# Substitutions in a three-helix minibinder against a ricin-type beta-trefoil lectin domain protein

## Target and site

The target was a ricin-type beta-trefoil lectin domain protein from *Streptomyces* sp. NBC_00102; the sequence used may be one domain of it. Domains of this family commonly bind carbohydrates.

Target sequence: MKNLKNMKSEKNAGAKKNGLRTLGLGAAGALALTALVSGTTPASAASYTSFKNAHTGLCLAGATDRTVSQYSCSTQDSAAIAWTLTNNVAPFPFGMLKNSKTGMCLDTNGADVYLSGCVSEDAGQSWWFNGDKVVSLLNGRSLTGWNADGVAVVADGEADVLNKQRWSW

Starting binder, a 70-residue minibinder: MSEPLRRQYEAYERIEASDLPLRERLRLLKEAREEALRGAKSELERQHILALYKGSREDFIEAYERSRGQ

Predicted structure:
């Protein structure tokens, strides 16, 4: 089975549904969930836009100096750990991740991860939500959380080193 | 997203749902990758197609190994 189907069948549980409404259904990951708010504040839909690392327990964060790192998932700087899926076509689990604090997009040059102005023609800004991994469509490498200091980088799936490449959203 | 990538992804879903042995599934992943590459019109599209193939191949192998372990 493709990881997407496994995600869909397991999403009847609350965690992935809350974190990503059904990102594997494509539109669920971002704009459809936002639209499903129907003019109300999207409390549960907003929670699926944070990406918690299974190894560090920290959330993917963007800063105004364009750095990407990890913050406590209960940080007072909540916009820094909030991400919106954009440039997505339902039901496909592909898209760009826009940081709510900065308005910039998650980007990679193949090894490093940082923020850049959102450009749909940049393969480094395109991501595949594959099961519990966030995979760069630039080179097929997975978003990885290292160290307790919250650094996140894209690396080869080195045997899923201690769940560092697994995220919940 | 591009039409070649969409068709590749849909083909991969059908391969995943099949009862085919791993060797045949992997062959079909490559065939769908090549078909998508023939339709690609930009380097961006080609990069996406290759990345999807790489990740999907790893998933199929991992699922097979897990089923043998249990």
């Amino acid at each position: 089975m493709k990881n997407l189907k496994n995600m869909k069948s397991e999403k009847n549980a609350g965690a992935k549904k809350n974190g990503l409404r059904t990102l594997g259904l494509g539109a669920a990951g971002a704009l459809a969930l936002t639209a499903l708010v129907s003019g109300t504040t999207p409390a549960s839909a907003a929670s699926y836009t944070s990406f918690k690392n299974a190894h560090t327990g920290l959330c993917l964060a963007g800063a105004t100096d364009r750095t990407v790192s990890q913050y406590s998932c209960s940080t007072q700087d909540s916009a820094a750990i909030a991400w919106t899926l954009t440039n997505n076509v339902a039901p496909f689990p592909f898209g760009m991740l826009k940081n709510s604090k900065t308005g910039m997009c998650l980007d990679t040059n193949g090894a490093d991860v940082y923020l850049s102005g959102c450009v749909s023609e940049d393969a480094g800004q395109s991501w595949w939500f594959n099961g519990d991994k966030v995979v760069s469509l630039l080179n097929g490498r997975s978003l990885t959380g290292w160290n307790a200091d919250g650094v996140a980088v894209v690396a080869d799936g080195e045997a899923d080193v201690l769940n560092k490449q697994r995220w919940s959203w | 997203m591009s039409e070649p990538l969409r068709r590749q992804y849909e083909a991969y879903e059908r391969i995943e749902a099949s009862d085919l042995p791993l060797r045949e599934r992997l062959r079909l992943l490559k065939e769908a990758r090549e078909e998508a590459l023939r339709g690609a019109k930009s380097e961006l599209e080609r990069q996406h197609i290759l990345a999807l193939y790489k990740g999907s191949r790893e998933d199929f192998i991992e699922a097979y190994e897990r089923s043998r372990g249990q």

Structures and binding changes alike were computed by a model judging predicted interfaces; nothing was measured.

The binder met the target through helices 1 and 3. On helix 1 and the loop before it, M1, L5, R6, Y9 and E10 covered an aromatic patch formed by target F92, P93 and F94, while E16 hydrogen-bonded to the backbone of target M1. On helix 3, L44 lay against target E121 and A123, H48 and A51 against L137, and L52 against W128. D59 hydrogen-bonded to target N130, and K54 sat near the like-charged R141.

Each trial altered the incumbent, the best design so far. A variant took its place only if predicted to bind better.

## Trial 1: E10→V + Y12→L

Both substitutions were on helix 1. E10 rested on target F92, while Y12 had no lasting contact. The E10→V + Y12→L variant showed greatly reduced predicted binding to the target, and the incumbent stayed. The model gave no reliable placement for the new side chains. Valine is shorter than glutamate and may cover F92 less well, but the role of Y12 is unexplained.

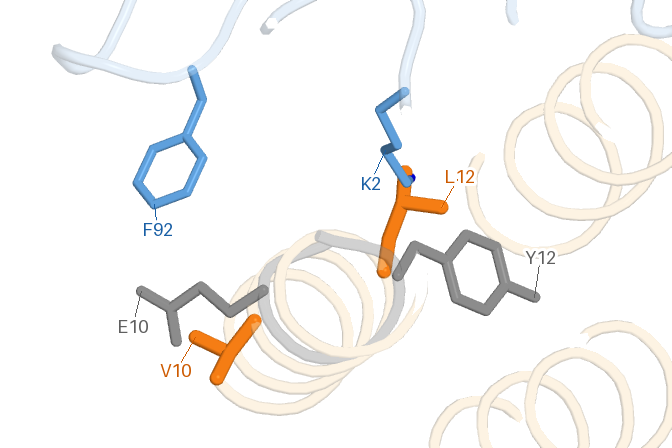
E10→V and Y12→L near target K2 and F92, with the old side chains gray, the new ones orange and the target blue, the variant laid onto the earlier pose. The close-ups each come from a single predicted structure, whose polar contacts are dashed; the discussion ignores those that don't recur across predictions.

## Trial 2: E16→W + Q47→I

E16, on helix 1, hydrogen-bonded to the backbone of target M1. Q47, on helix 3, made only slight contact with target A123, L137 and L138. Once E16→W and Q47→I were made, the interaction with the target was predicted to be undermined, so neither was kept. The new contacts could not be read with confidence. Loss of the glutamate's negative charge is one possible reason.

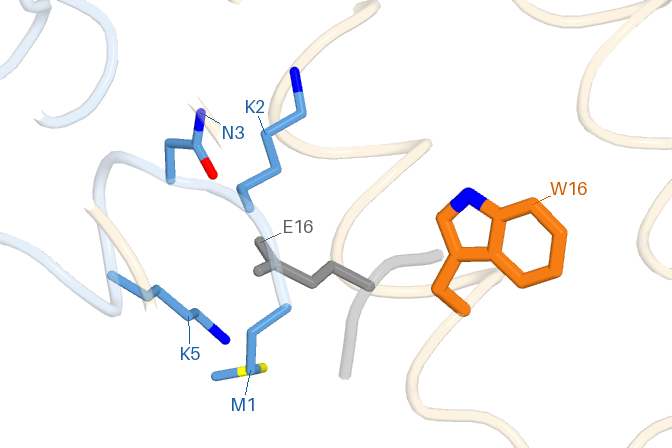
E16→W near target M1, K2, N3 and K5, laid onto the earlier pose.

## Trial 3: L5→E + Y9→H

These helix 1 residues both served the aromatic patch: L5 touched target F94, and Y9 touched F92, P93 and F94. The L5→E + Y9→H mutation was predicted to compromise affinity for the target severely, and the incumbent was retained. No dependable pose emerged. Placing a charged glutamate against F94 probably suited that greasy surface poorly, though the share owed to histidine is unknown.

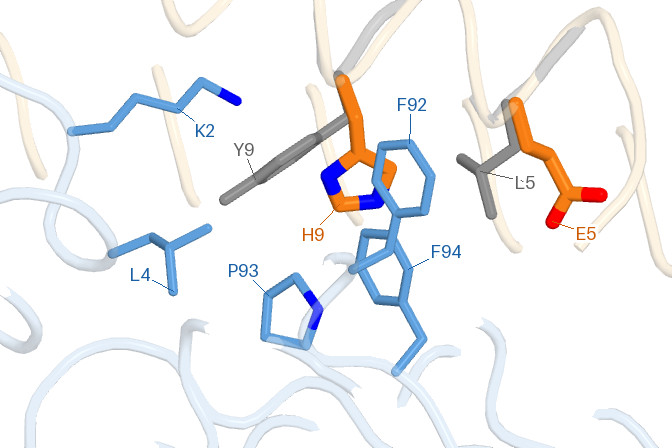
L5→E and Y9→H near target K2, L4, F92, P93 and F94, laid onto the earlier pose.

## Trial 4: A51→Y + D59→L

Both positions were on helix 3. A51 packed against target L137, and D59 hydrogen-bonded to target N130. Following A51→Y + D59→L, the binder–target complex showed impaired predicted binding, and the incumbent was unchanged. The model was unsure where the new residues sat. Leucine cannot hydrogen-bond to N130 through its side chain, which may have contributed, as may the bulk of tyrosine.

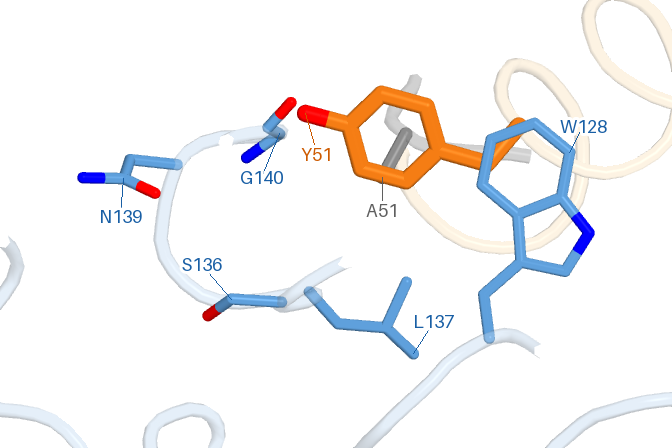
A51→Y near target W128, S136, L137, N139 and G140.

## Trial 5: Y12→W + E13→M

Neither of these neighboring helix 1 residues held a steady contact with the target. The binder bearing Y12→W + E13→M was predicted to stick to the target far worse than the incumbent, which therefore stood. The new contacts were too uncertain to describe, and the old ones do not explain so large a loss.

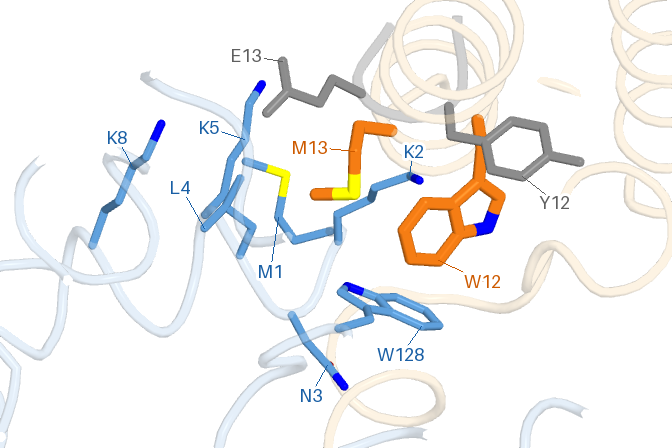
Y12→W and E13→M near target residues including M1, K2, K5, K8 and W128, laid onto the earlier pose.

## Trial 6: E16→V + D59→F

Each original residue made a hydrogen bond: E16 to the backbone of target M1, and D59 to target N130. The E16→V + D59→F variant showed reduced predicted binding to the target, and neither substitution was adopted. Its pose was not trustworthy in detail. Neither valine nor phenylalanine has a side chain that can replace those hydrogen bonds, a likely reason for the loss.

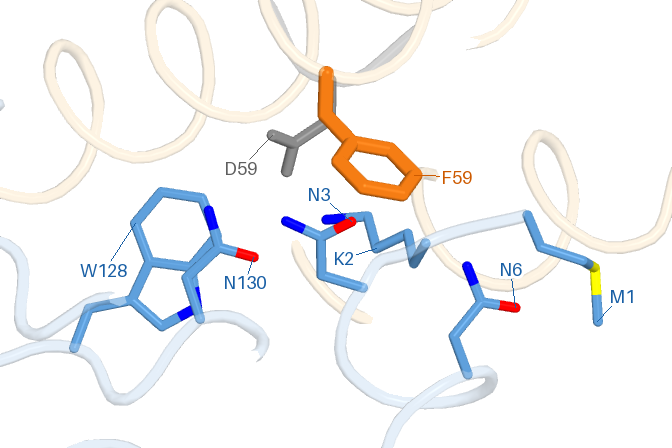
D59→F near target residues including N6, W128 and N130, laid onto the earlier pose.

## Trial 7: L44→N + G55→E

L44 packed against target E121 and A123, and G55 lightly touched W128 and N130; both are on helix 3. Once L44→N and G55→E were made, the interaction with the target was predicted to be strongly undermined, leaving the incumbent in place. No new contact could be assigned with confidence. Polar asparagine may have suited A123 less well than leucine did, but the effect of G55→E was not separated.

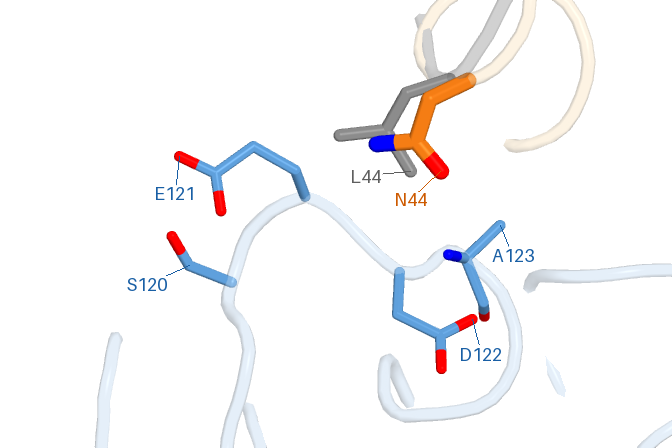
L44→N near target S120, E121, D122 and A123, laid onto the earlier pose.

## Trial 8: A17→V + A51→G

A17, on helix 1, brushed target M1. A51, on helix 3, packed against L137. The A17→V + A51→G mutation was predicted to boost affinity for the target by a large margin, and both substitutions entered the incumbent. The pose shifted. V17 had no steady contact, and G51 lightly touched L137, N139 and G140. K54 gained packing on N139, while L5 lost F94. Glycine's small size may have eased the fit, but these contacts do not fully explain the gain.

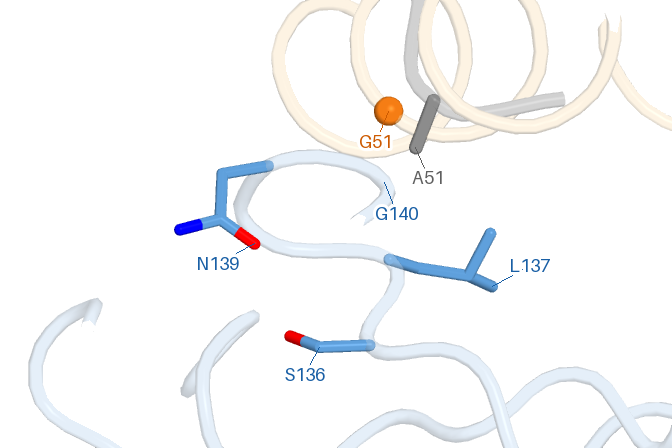
A51→G near target S136, L137, N139 and G140.

## Trial 9: E10→P + E13→D

On helix 1, E10 lay against target F92, and E13 lacked a steady contact. Following E10→P + E13→D, the binder–target complex showed badly impaired predicted binding, and the incumbent was kept. The variant had no well-defined pose. Proline tends to disrupt helices, so E10→P may have disturbed the segment presenting the aromatic contacts.

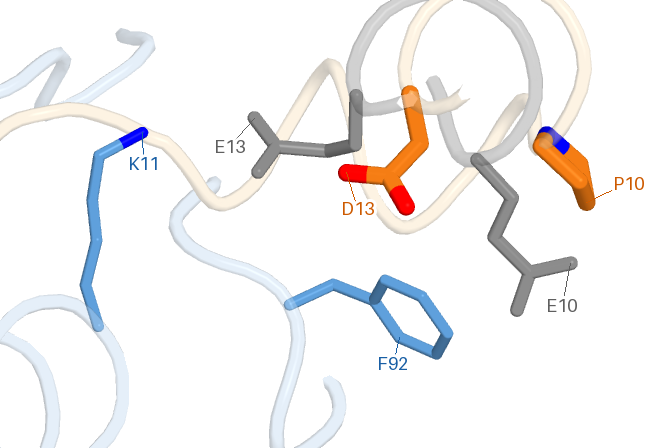
E10→P and E13→D near target K11 and F92, laid onto the earlier pose.

## Trial 10: Q47→K + F60→L

Q47 now packed on target A123, while F60 had no steady contact; both are on helix 3. The binder bearing Q47→K + F60→L was predicted to stick to the target better than the incumbent, and it became the new one. K47 still packed on A123, and L60 remained without a steady contact. The listed contacts therefore do not account for the gain.

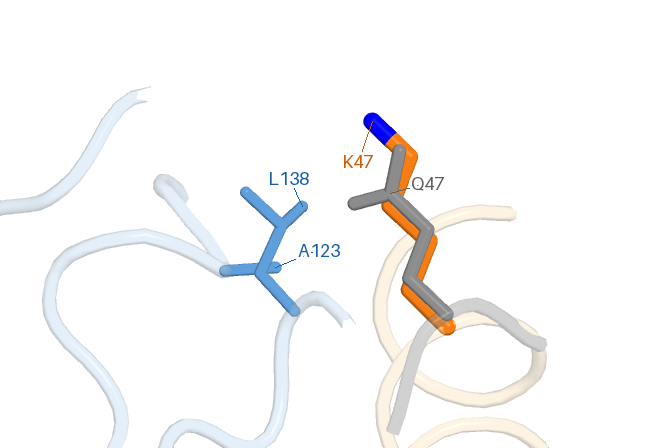
Q47→K near target A123 and L138.

## Trial 11: L44→F + S56→A

L44 packed on target E121 and A123, and S56 grazed W128. The L44→F + S56→A variant showed greatly reduced predicted binding to the target, so the incumbent remained. The model did not settle on a credible arrangement. Phenylalanine is also hydrophobic, but its larger ring may not fit where leucine did.

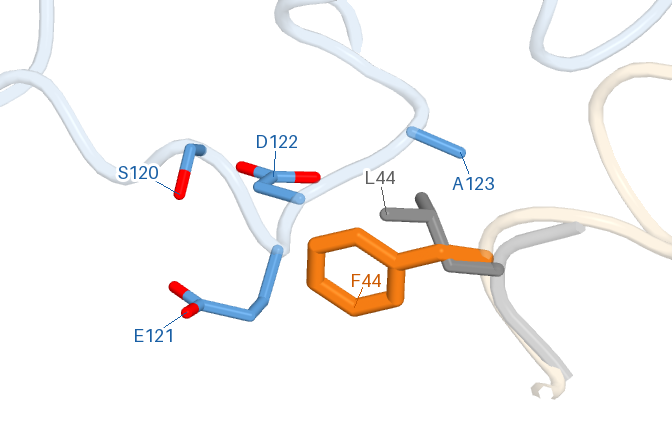
L44→F near target S120, E121, D122 and A123, laid onto the earlier pose.

## Trial 12: L44→R + E62→R

L44 again covered target E121 and A123. E62, farther along helix 3, formed salt bridges with K133 and R166, though it also lay near the like-charged D156. Once L44→R and E62→R were made, the interaction with the target was predicted to be strongly undermined, and both were dropped. The resulting contacts were unclear. Arginine at 62 would probably repel K133 and R166 where glutamate had attracted them.

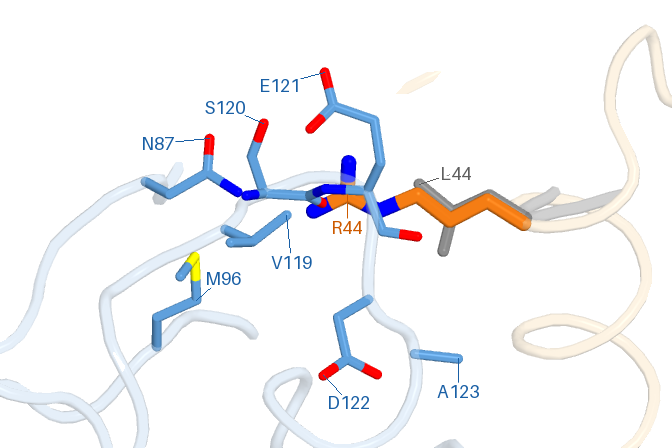
L44→R near target residues including N87, M96, E121, D122 and A123, laid onto the earlier pose.

## Trial 13: H48→W + E58→H

H48 hydrogen-bonded to target S126 and packed on S126 and L137. E58 packed on D156 despite their like charges. The H48→W + E58→H mutation was predicted to compromise affinity for the target severely, and the incumbent held. W48 kept those contacts and added V89, while H58 packed on G157. However, the pose shifted: binder M1 lost F92 and F94, and R6 lost F92. The added bulk at 48 may have cost contact at the aromatic patch.

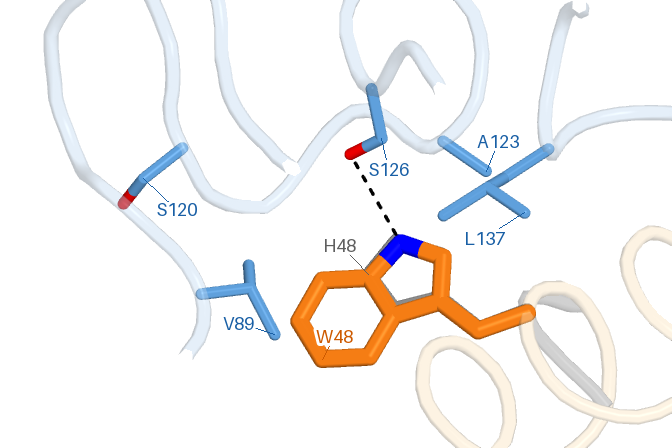
H48→W near target V89, S120, A123, S126 and L137.

## Trial 14: V17→A + D59→A

V17, acquired earlier, had no steady contact. D59 hydrogen-bonded to target N130 and formed a salt bridge with K133, but sat near the like-charged D156. Following V17→A + D59→A, the binder–target complex showed impaired predicted binding, and the incumbent kept V17 and D59. A17 still had no steady contact, and A59 only skimmed D156. Alanine has no polar side-chain group to offer N130, a plausible part of the loss.

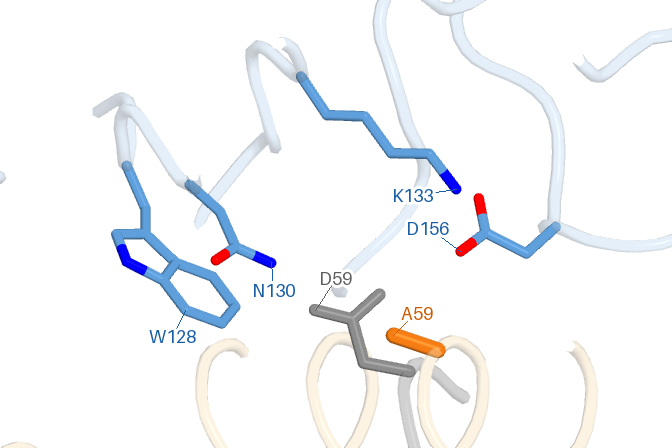
D59→A near target W128, N130, K133 and D156.

## Trial 15: Y9→F + G55→V

Y9 packed on target F92, P93 and F94, and G55 lightly touched W128 and G140. The binder bearing Y9→F + G55→V was predicted to stick to the target far worse than the incumbent, which was left unaltered. The new contacts could not be placed reliably. Phenylalanine lacks tyrosine's hydroxyl and valine is bulkier than glycine; either difference could matter.

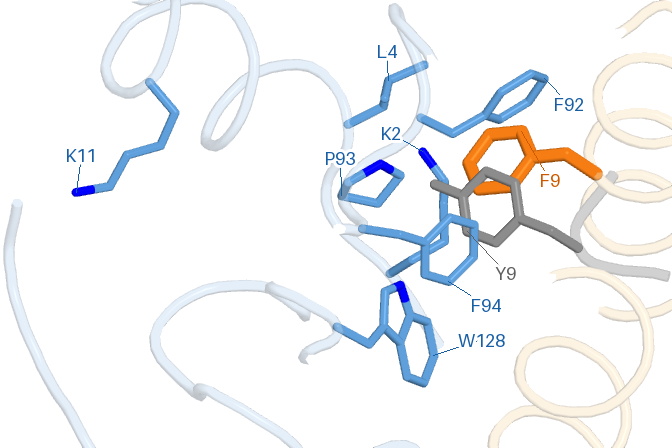
Y9→F near target residues including F92, P93, F94 and W128.

## Trial 16: M1→V + D59→S

Binder M1 packed on target F92 and F94. D59 hydrogen-bonded to N130 and paired with K133, near the like-charged D156. The M1→V + D59→S variant showed improved predicted binding to the target and became the incumbent. V1 kept only F94, and S59 made slight contact with N130, while E58 gained a hydrogen bond to the backbone of G157. Serine may help by staying small and polar while removing a negative charge near D156, but the effect of M1→V was not isolated.

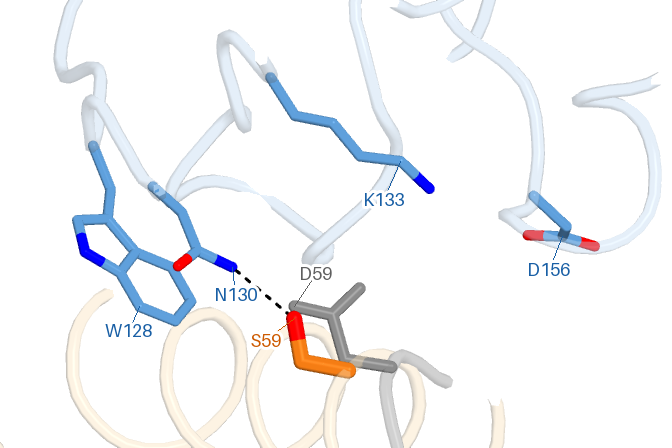
D59→S near target W128, N130, K133 and D156.

## Final design

The last incumbent was the best design overall, carrying M1→V, A17→V, Q47→K, A51→G, D59→S and F60→L. It was predicted to bind far better than the starting design, with a confidently modelled interface.

Final binder sequence: VSEPLRRQYEAYERIEVSDLPLRERLRLLKEAREEALRGAKSELERKHILGLYKGSRESLIEAYERSRGQ

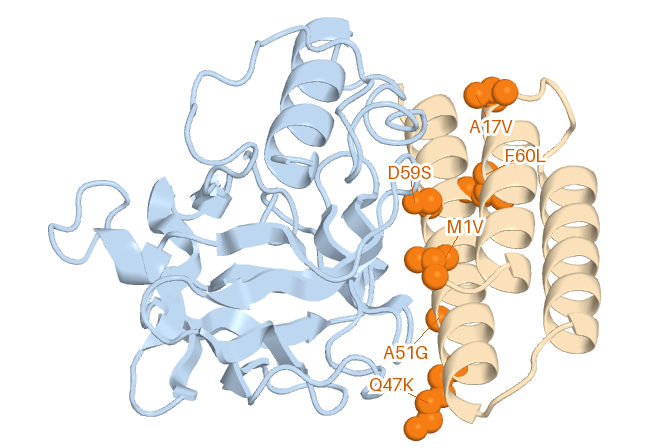
The whole final complex, with the target pale blue, the binder pale orange and the side chains that differ from the start shown as orange spheres.

## What this target wants from a binder

The predictions favor an aromatic and hydrophobic helix 1 face over target F92, F94 and W128. In the final model, V1 and L5 cover F94, Y9 spans the patch and Y12 reaches W128. Tyrosine is the safest choice at 9 and 12, since every replacement tried there lost, though always alongside a second substitution. Glutamate is likewise favored at 10 and 16; in the final model E16 pairs with target R21.

On helix 3, position 44 gave the most consistent signal. Asparagine, phenylalanine and arginine all fared far worse than leucine beside E121 and A123, again each with a partner. H48 suits S126 and L137, and the one trial of tryptophan there lost. Small residues look best near L137 and G140: glycine at 51 was part of a large gain, and both bulkier choices at 55 were in losing pairs.

Position 59 appears to want a small polar side chain near N130. Leucine, phenylalanine and alanine lost, while serine was part of a gain. An acid at 62 suits K133 and R166. Lysine at 47 came with an improvement that its contacts do not explain.

The predictions advise against charge on F94, proline within helix 1, extra bulk at 48 and positive charge facing K133 and R166. Some like-charge proximity remains in the final model: E58 near D156, E62 near D160 and R66 near R166. Because every trial paired two substitutions, these position-by-position lessons remain tentative.